Researcher: The target is a LysM peptidoglycan-binding domain-containing protein from the Terrabacteria group: MSVKFPSQTIPHKITPGDTLYSLAKHHNTTVGAIFSANPGIDPNFLQVGQNIYIPVFKPVAIAKSP

The starting antibody Fv is: VH: QVQLVQSGAELKKPGSSVKVSCKASGYTFTDYYINWVKQAPGQGLEWIGRILPYNDEIHYNQDFKDKATLTVDKSTNTAYMELSSLRSEDTAVYYCARQPIDTIEDWGQGTLVTVSS VL: DIQMTQSPSTLSASVGDRVTITCKASENIWKILSWYQQKPGKAPKLLIYGASKLETGVPSRFSGSGSGTDFTLTISSLQPDDFATYYCGQNFLDTVTFGQGTKVEVK

Predicted starting complex, target first:
Amino acid sequence: MSVKFPSQTIPHKITPGDTLYSLAKHHNTTVGAIFSANPGIDPNFLQVGQNIYIPVFKPVAIAKSP
Amino acid sequence: QVQLVQSGAELKKPGSSVKVSCKASGYTFTDYYINWVKQAPGQGLEWIGRILPYNDEIHYNQDFKDKATLTVDKSTNTAYMELSSLRSEDTAVYYCARQPIDTIEDWGQGTLVTVSS
Amino acid sequence: DIQMTQSPSTLSASVGDRVTITCKASENIWKILSWYQQKPGKAPKLLIYGASKLETGVPSRFSGSGSGTDFTLTISSLQPDDFATYYCGQNFLDTVTFGQGTKVEVK
């Protein structure tokens, strides 16, 4: 079993040019994980300056944070 | 209310170029991609590319990267598409369209470009 | 690039008919799919976004469903205003692709 590290979700403020795909790529996560972290998210209503939650991979050099 | 107003129809000779404008209003112009879409007579929609006015980031359909040049003028909230080396198969209606995050939503009225000898 | 295969290409229907149009993506696009209506001489108009969400001002007889690769647009009871060409479109990757269109015409 690939042990999935305890996911940490961080708030991300939407910036110009963001898409769910580009955010997933940048944060080494998946679009599915972003949907799961944001119940009811609607890509058509996302606007620059809005916060969403992005699940992130556990840092390689840093132990899991509390 | 979001509006995209395009420049008028163009009649061009083969080998020339054309620059189509798309003036945006009703939203923060720099925040979202402007997409360009071709529709040849009787045909479907074909994506040409998109430009982000914030930083001039461009993504091209590979089929158009040697045909189309996308630019913006942030001072006038206007996007441009230039088509070079026009040929008869470039005859089409060209649309600009605004892309909120993951959805192409607002469309300009279209610009007919006709290329005939 | 993600290919969008739309069917049927042409559909003859009468007012009151239930109309179903399908769209298949060549790879998983989650729910990042839109449906557009286009009438002759007019720009495309967004009907459905996020695969199933109705755009403001669109009549409730339009609905969308699906996720992953298989998507459906349904018109529950066709009205005279609904004779048009319909396109699906995906904007999931760094490129945008559309289905080839479905013309809904008078039977």
């Amino acid at each position: 079993m690939s042990v999935k590290f305890p996911s940490q979700t961080i708030p991300h403020k939407i910036t110009p040019g963001d898409t769910l795909y580009s955010l997933a790529k940048h944060h080494n996560t998946t679009v599915g994980a972003i949907f799961s972290a944001n119940p009811g998210i609607d890509p058509n209503f996302l606007q620059v300056g809005q916060n969403i939650y992005i699940p992130v991979f556990k840092p390689v050099a840093i132990a899991k944070s509390p | 209310q979001v509006q995209l107003v395009q420049s008028g129809a163009e009649l061009k000779k083969p080998g020339s170029s054309v620059k189509v404008s798309c003036k945006a209003s009703g939203y923060t112009f720099t925040d979202y991609y402007i997409n360009w879409v071709k529709q040849a007579p009787g045909q479907g929609l074909e994506w040409i590319g998109r430009i982000l006015p914030y930083n001039d980031e461009i993504h091209y359909n590979q089929d158009f990267k040697d045909k189309a040049t996308l630019t913006v003028d942030k001072s006038t909230n206007t996007a441009y598409m230039e088509l070079s080396s026009l040929r008869s198969e470039d005859t089409a209606v060209y649309y600009c369209a605004r892309q909120p995050i993951d959805t192409i939503e607002d469309w300009g009225q279209g610009t007919l470009v006709t290329v005939s000898s | 690039d993600i290919q969008m295969t739309q069917s049927p290409s042409t559909l003859s229907a009468s007012v009151g008919d239930r109309v179903t149009i399908t769209c298949k993506a060549s790879e998983n696009i989650w729910k990042i799919l839109s449906w557009y209506q286009q009438k002759p001489g007019k720009a495309p108009k967004l009907l459905i976004y996020g695969a199933s969400k109705l755009e403001t001002g669109v009549p409730s007889r339009f609905s969308g469903s699906g996720s992953g690769t298989d998507f459906t647009l349904t018109i529950s009871s066709l009205q005279p205003d609904d004779f048009a060409t319909y396109y699906c479109g995906q904007n999931f990757l760094d490129t945008v692709t559309f289905g080839q269109g479905t013309k809904v015409e008078v039977k």

Numbering is sequential along each chain; H: and L: mark heavy and light residues, and unprefixed residues are the target's. What is the site like?

Modeller: It spans loop residues P16–T19, G40–D42 and L46–V48, and helical ones including L20, Y21, V31, F35, P43 and N44. All structures and outcomes here are computed, not measured. The starting antibody cannot be placed reliably.

Researcher: So the residues replaced in H:D102S, H:T103S and L:D94R have no known partners. Is this mutant predicted to attach better?

Modeller: No, less well. Its placement is also uncertain, so contacts offer no explanation.

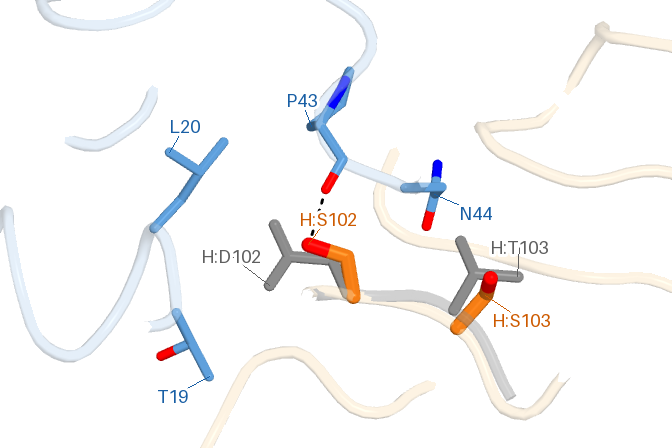
H:D102S and H:T103S near T19, L20, P43 and N44, with old side chains gray, new ones orange and target residues blue. Throughout, dashed lines are the polar contacts of just the one model drawn; some don't hold up in repeat predictions, and the text doesn't count them.

Researcher: H:D31W and H:I101M also start without known partners. The predicted consequence?

Modeller: Improvement; this becomes the working design. H:W31 rests against P16 and V48 and hydrogen-bonds to G17, backbone to backbone. H:M101 nestles among I14, D18, T19, L20, P43 and L46. Both plausibly bury nonpolar surface, so they share the credit.

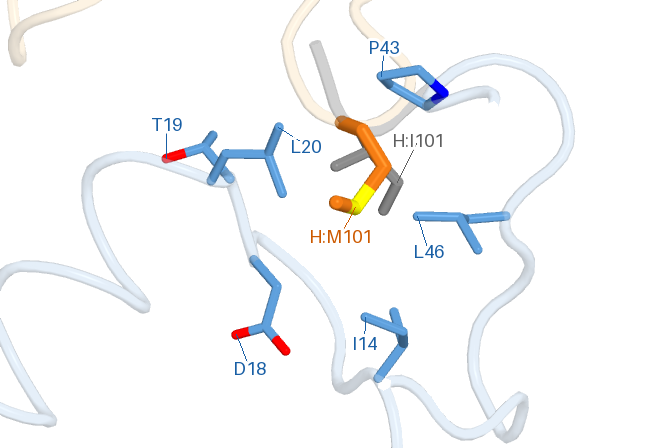
H:I101M among I14, L20, P43 and L46.

Researcher: Do L:Y49Q and L:D94I weaken binding? The tyrosine hydrogen-bonds to D42 and touches N44; the aspartate grazes Y21 and K25.

Modeller: No, predicted binding looks unaffected. L:Q49 keeps only N44, while L:I94 meets Y21. The lost bond may matter little.

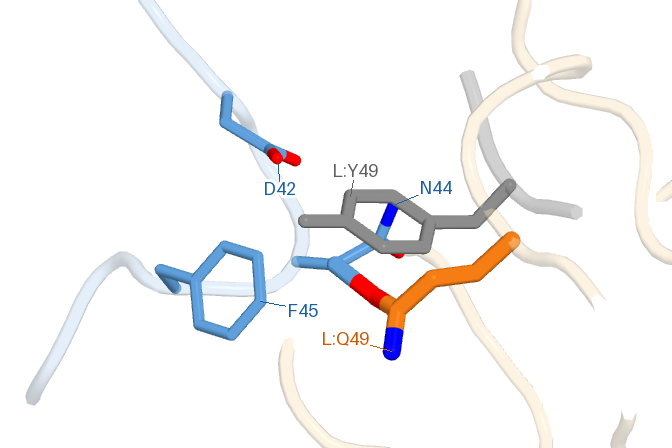
L:Y49Q beside D42, N44 and F45.

Researcher: With H:L52R, L:W30F and L:E55I, would binding stay the same? The leucine covers P16 and G17, the tryptophan covers V31 and G32, and the glutamate brushes N44.

Modeller: No, it is predicted to fall sharply, and the placement becomes unreliable. Arginine may suit that uncharged patch poorly, but no replacement is isolated.

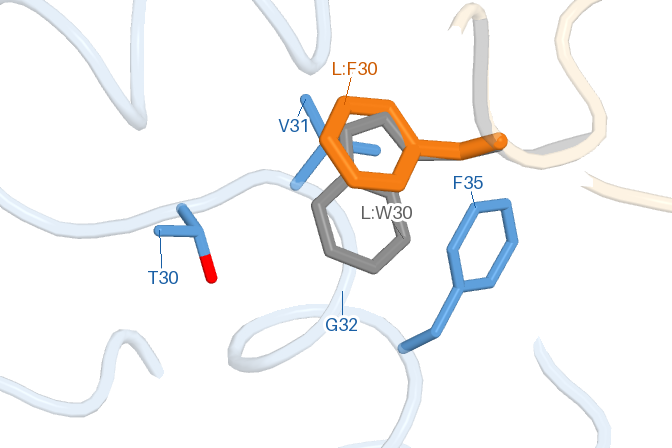
L:W30F, overlaid on the earlier pose, near V31, G32 and F35.

Researcher: H:Y32 only skims L46, Q47 and V48. Where does H:Y32Q stand?

Modeller: Behind the working design in predicted binding, with no dependable pose. The ring apparently matters more than its light contacts suggest.

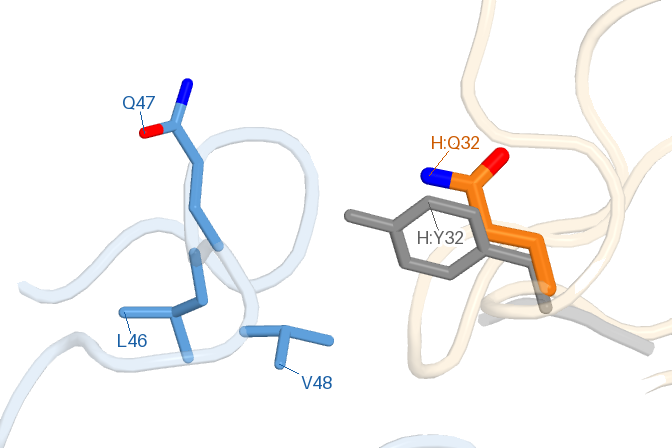
H:Y32Q near L46, Q47 and V48.

Researcher: Are H:W31E, H:D102N and L:I32L together better, worse or the same? The tryptophan holds P16, G17 and V48; the aspartate touches T19 and hydrogen-bonds to L20's backbone; the isoleucine meets V31 and F35.

Modeller: Predicted worse, with the pose in doubt. Asparagine may accept that bond less well, or glutamate may suit the nonpolar patch badly.

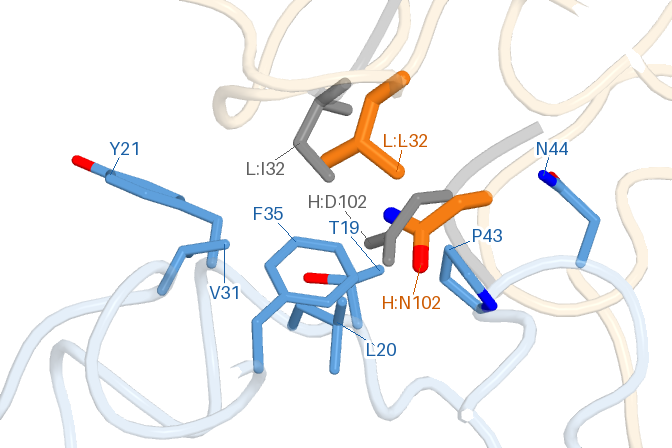
H:D102N and L:I32L near T19, L20, V31 and F35.

Researcher: L:F92 touches Y21 and V31, and L:L93 touches Y21. Do L:F92Y and L:L93K make it attach better?

Modeller: Yes, in the prediction, and both carry forward. Their partners are unchanged and some contacts elsewhere disappear, leaving the gain unexplained.

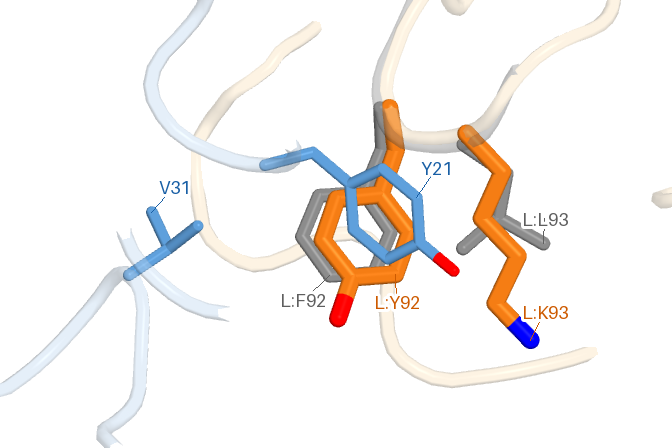
L:F92Y and L:L93K beside Y21 and V31.

Researcher: A verdict on H:W31M with H:M101Q? The tryptophan engages G17 and V48; the methionine, I14, D18, T19, P43 and L46.

Modeller: Decline, as modelled. H:M31 touches P16 and V48 but loses the G17 bond. H:Q101 shifts to N44, F45 and L46, and H:D102 loses its bond to L20. Glutamine may be too polar for methionine's niche.

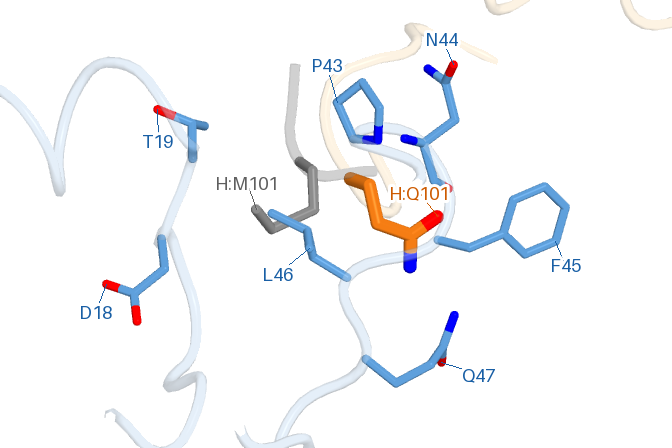
H:M101Q near P43, N44, F45 and L46.

Researcher: Do H:W31N and L:W30Y weaken binding? The heavy tryptophan engages G17 and V48, the light one T30, V31 and G32.

Modeller: No, computed binding is about level, so neither is kept. H:N31 retains both contacts, and L:Y30 still covers V31 and G32. Neither tryptophan seems essential.

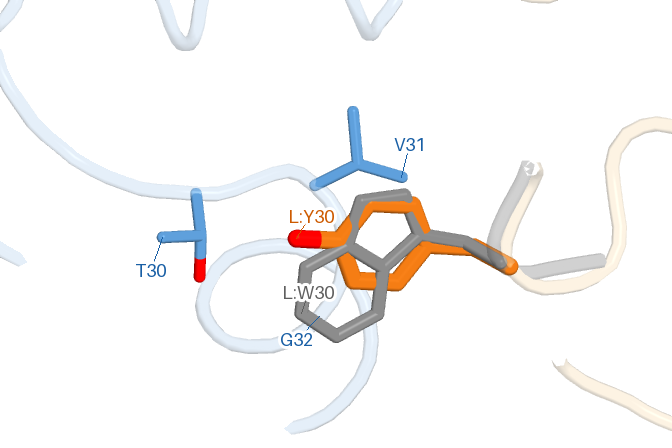
L:W30Y beside T30, V31 and G32.

Researcher: Would binding hold with H:Y32Q and H:M101F? The tyrosine now hydrogen-bonds to Q47, and the methionine lies between I14, P43 and L46.

Modeller: No, the prediction drops steeply and no trustworthy pose remains. H:Y32Q is already unfavorable alone; a rigid phenyl ring may also fit badly where methionine can bend.

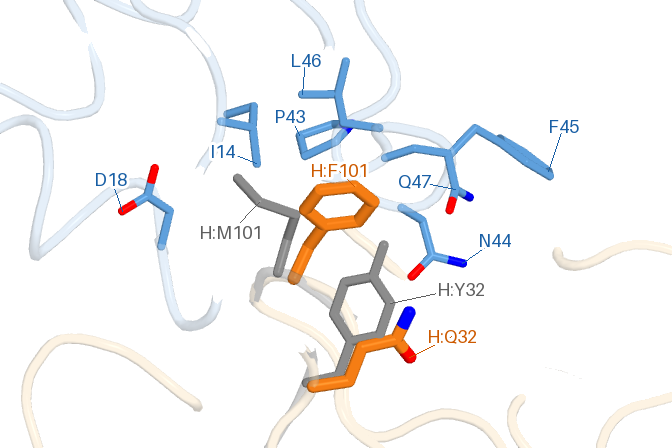
H:M101F and H:Y32Q, overlaid on the earlier pose, near I14, P43, L46 and Q47.

Researcher: L:Y49 bonds to D42 and touches N44. Where does L:Y49D stand?

Modeller: Level with the working design in predicted binding, and not adopted. It puts a negative charge near D42, but H:Y32 gains a hydrogen bond to V48's backbone, perhaps compensating. Position L:49 seems tolerant.

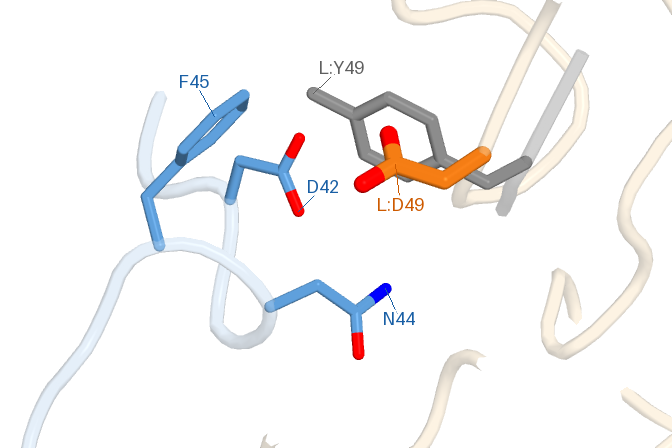
L:Y49D near D42, N44 and F45.

Researcher: Better, worse or the same with H:E105R, L:W30Y and L:K31R? The glutamate hydrogen-bonds to N44, the tryptophan covers T30 to G32, and the lysine touches F35.

Modeller: Predicted better; all three join the working design. H:R105 merely brushes N44 and F45, L:Y30 covers V31 and G32, and L:R31 keeps F35. Arginine's flat, charged tip may suit that ring, though the contacts don't settle the cause.

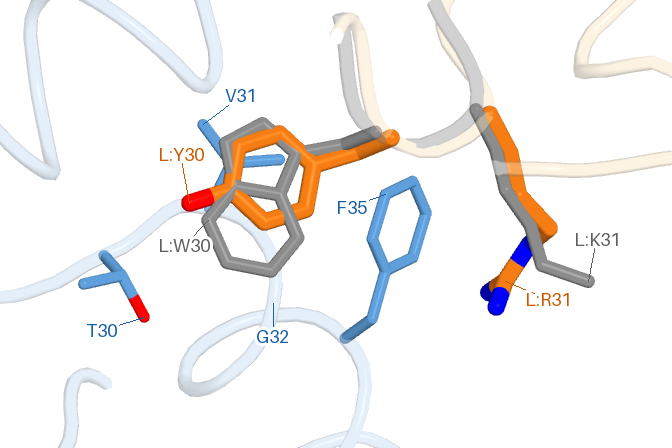
L:W30Y and L:K31R near V31, G32 and F35.

Researcher: Does it attach better with H:T30W, H:L52T and L:K53Y? The threonine grazes P16, the leucine covers P16 and G17, and the lysine grazes D42.

Modeller: No, far less well in the model. H:W30 reaches P16, and L:Y53 meets D42 and P43 and bonds to I41's backbone, but H:T52 has no lasting contact. Losing the leucine is a plausible cause, as in the H:L52R mutant.

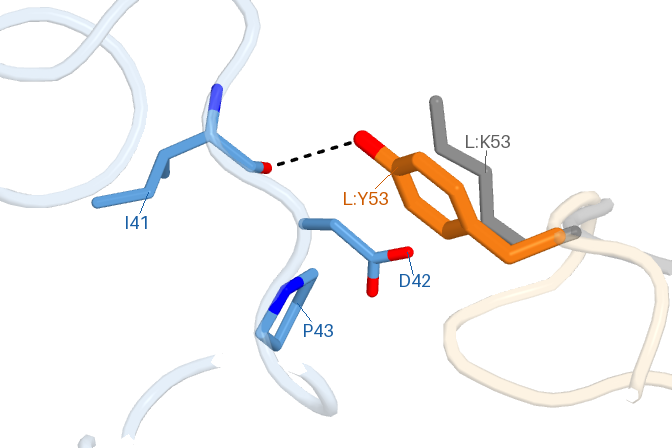
L:K53Y beside I41, D42 and P43.

Researcher: H:R105Q, L:I32V and L:K93S? The arginine brushes N44 and F45, the isoleucine meets V31 and F35, and the lysine rests on Y21.

Modeller: Decline, by prediction. H:Q105 hydrogen-bonds to N44, but L:V32 and L:S93 scarcely reach their partners. Shortening them probably loosens the fit.

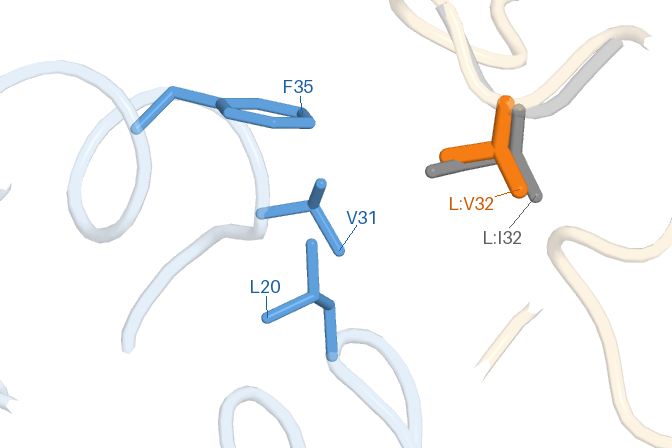
L:I32V near L20, V31 and F35.

Researcher: Do H:W31V and L:Y92I weaken binding? The tryptophan engages G17 and V48, the tyrosine Y21 and V31.

Modeller: Yes, greatly, as computed. H:V31 keeps those contacts and adds P16, whereas L:I92 retains only Y21. That points tentatively to the missing ring at L:92.

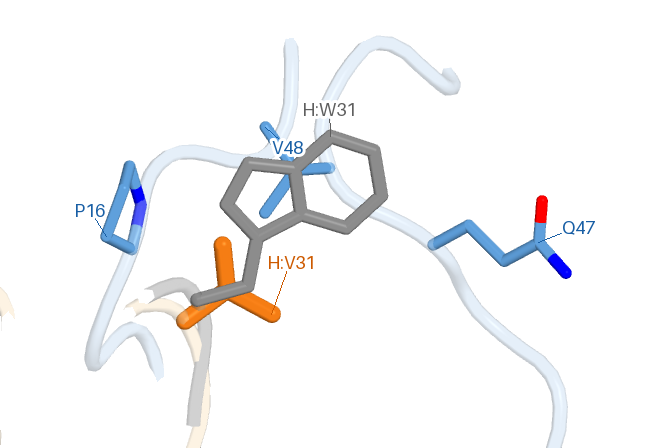
H:W31V near P16, Q47 and V48.

Researcher: H:Y54 rests on P16 and L:R31 on F35. Would binding stay the same with H:Y54L and L:R31D?

Modeller: No, a large decrease is predicted. H:L54 still touches P16, but L:D31 has no stable partner, and L:I32 also loses F35. A short acid probably covers that ring poorly.

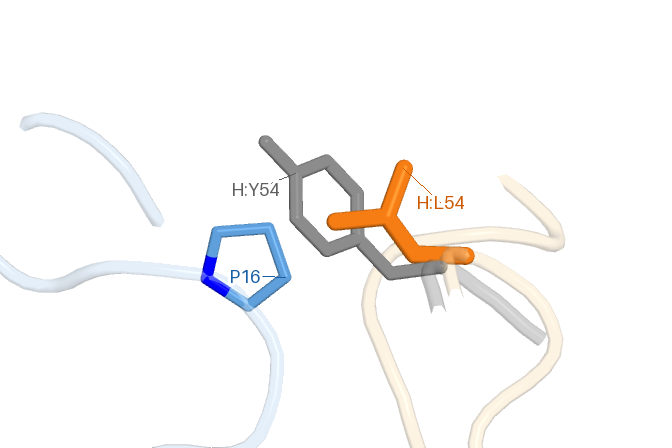
H:Y54L beside P16.

Researcher: Where do H:Y32T, L:R31E and L:Y92W leave it? The heavy tyrosine skims L46 to V48, the arginine touches F35, and the light tyrosine meets Y21 and V31.

Modeller: Behind the working design, as modelled. L:W92 keeps both partners, but H:T32 loses contact, L:E31 only grazes V31 and F35, and L:Y30 leaves V31 and G32. This fits a preference for tyrosine at H:32 and against acids at L:31.

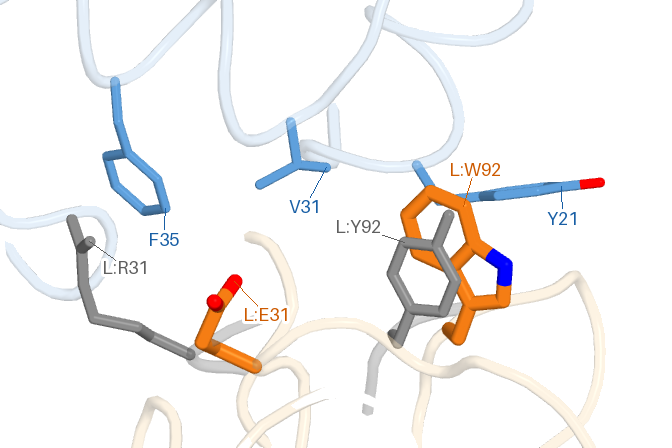
L:Y92W and L:R31E near Y21, V31 and F35.

Researcher: L:K53 grazes D42. Is L:K53F better, worse or the same?

Modeller: Predicted better, and kept. The ring lies against D42 and P43, plausibly covering the proline well, while H:Y32 gains a bond to V48's backbone. Tyrosine makes similar contacts here, so its mutant probably suffers from the accompanying replacements.

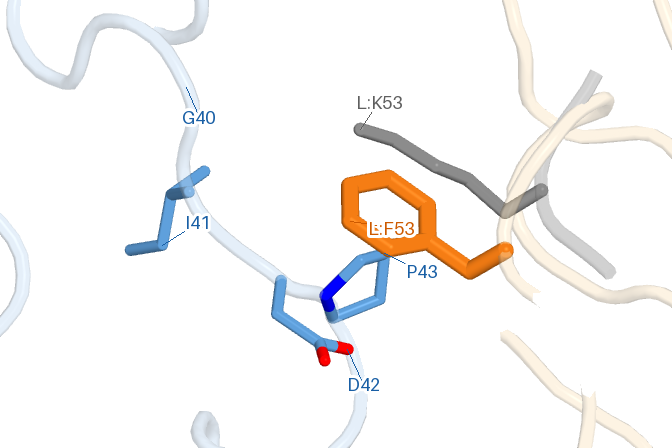
L:K53F beside G40, I41, D42 and P43.

Researcher: Which design is best overall?

Modeller: This one, with a confidently modelled interface and far better predicted binding than the start: VH: QVQLVQSGAELKKPGSSVKVSCKASGYTFTWYYINWVKQAPGQGLEWIGRILPYNDEIHYNQDFKDKATLTVDKSTNTAYMELSSLRSEDTAVYYCARQPMDTIRDWGQGTLVTVSS VL: DIQMTQSPSTLSASVGDRVTITCKASENIYRILSWYQQKPGKAPKLLIYGASFLETGVPSRFSGSGSGTDFTLTISSLQPDDFATYYCGQNYKDTVTFGQGTKVEVK

It carries H:D31W, H:I101M, H:E105R, L:W30Y, L:K31R, L:K53F, L:F92Y and L:L93K.

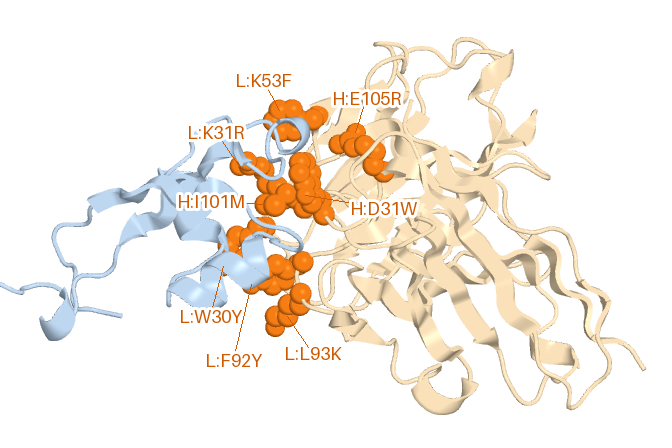
The final complex, target pale blue and binder pale orange, with side chains that differ from the start as orange spheres.

Researcher: What does this target want from a binder?

Modeller: The predictions favor broad coverage of its nonpolar patches. On the heavy chain, that means flexible H:M101 among I14, L20 and L46, H:D102 bonding to L20's backbone, H:Y32 at V48 and H:L52 over P16 and G17. Tryptophan suits H:31, though asparagine seems tolerated.

On the light chain, they favor aromatic rings at L:30 over V31 and G32, at L:53 against P43, and at L:92 against Y21 and V31. Long, positive side chains suit L:31 by F35 and L:93 by Y21, with L:I32 also against F35.

They disfavor acids at L:31, glutamine or phenylalanine at H:101, polar replacements at H:52, shortening L:32 or L:93, and removing the ring at H:32 or L:92. Only H:Y32Q, L:Y49D and L:K53F appear alone, so the other preferences are inferred from combinations.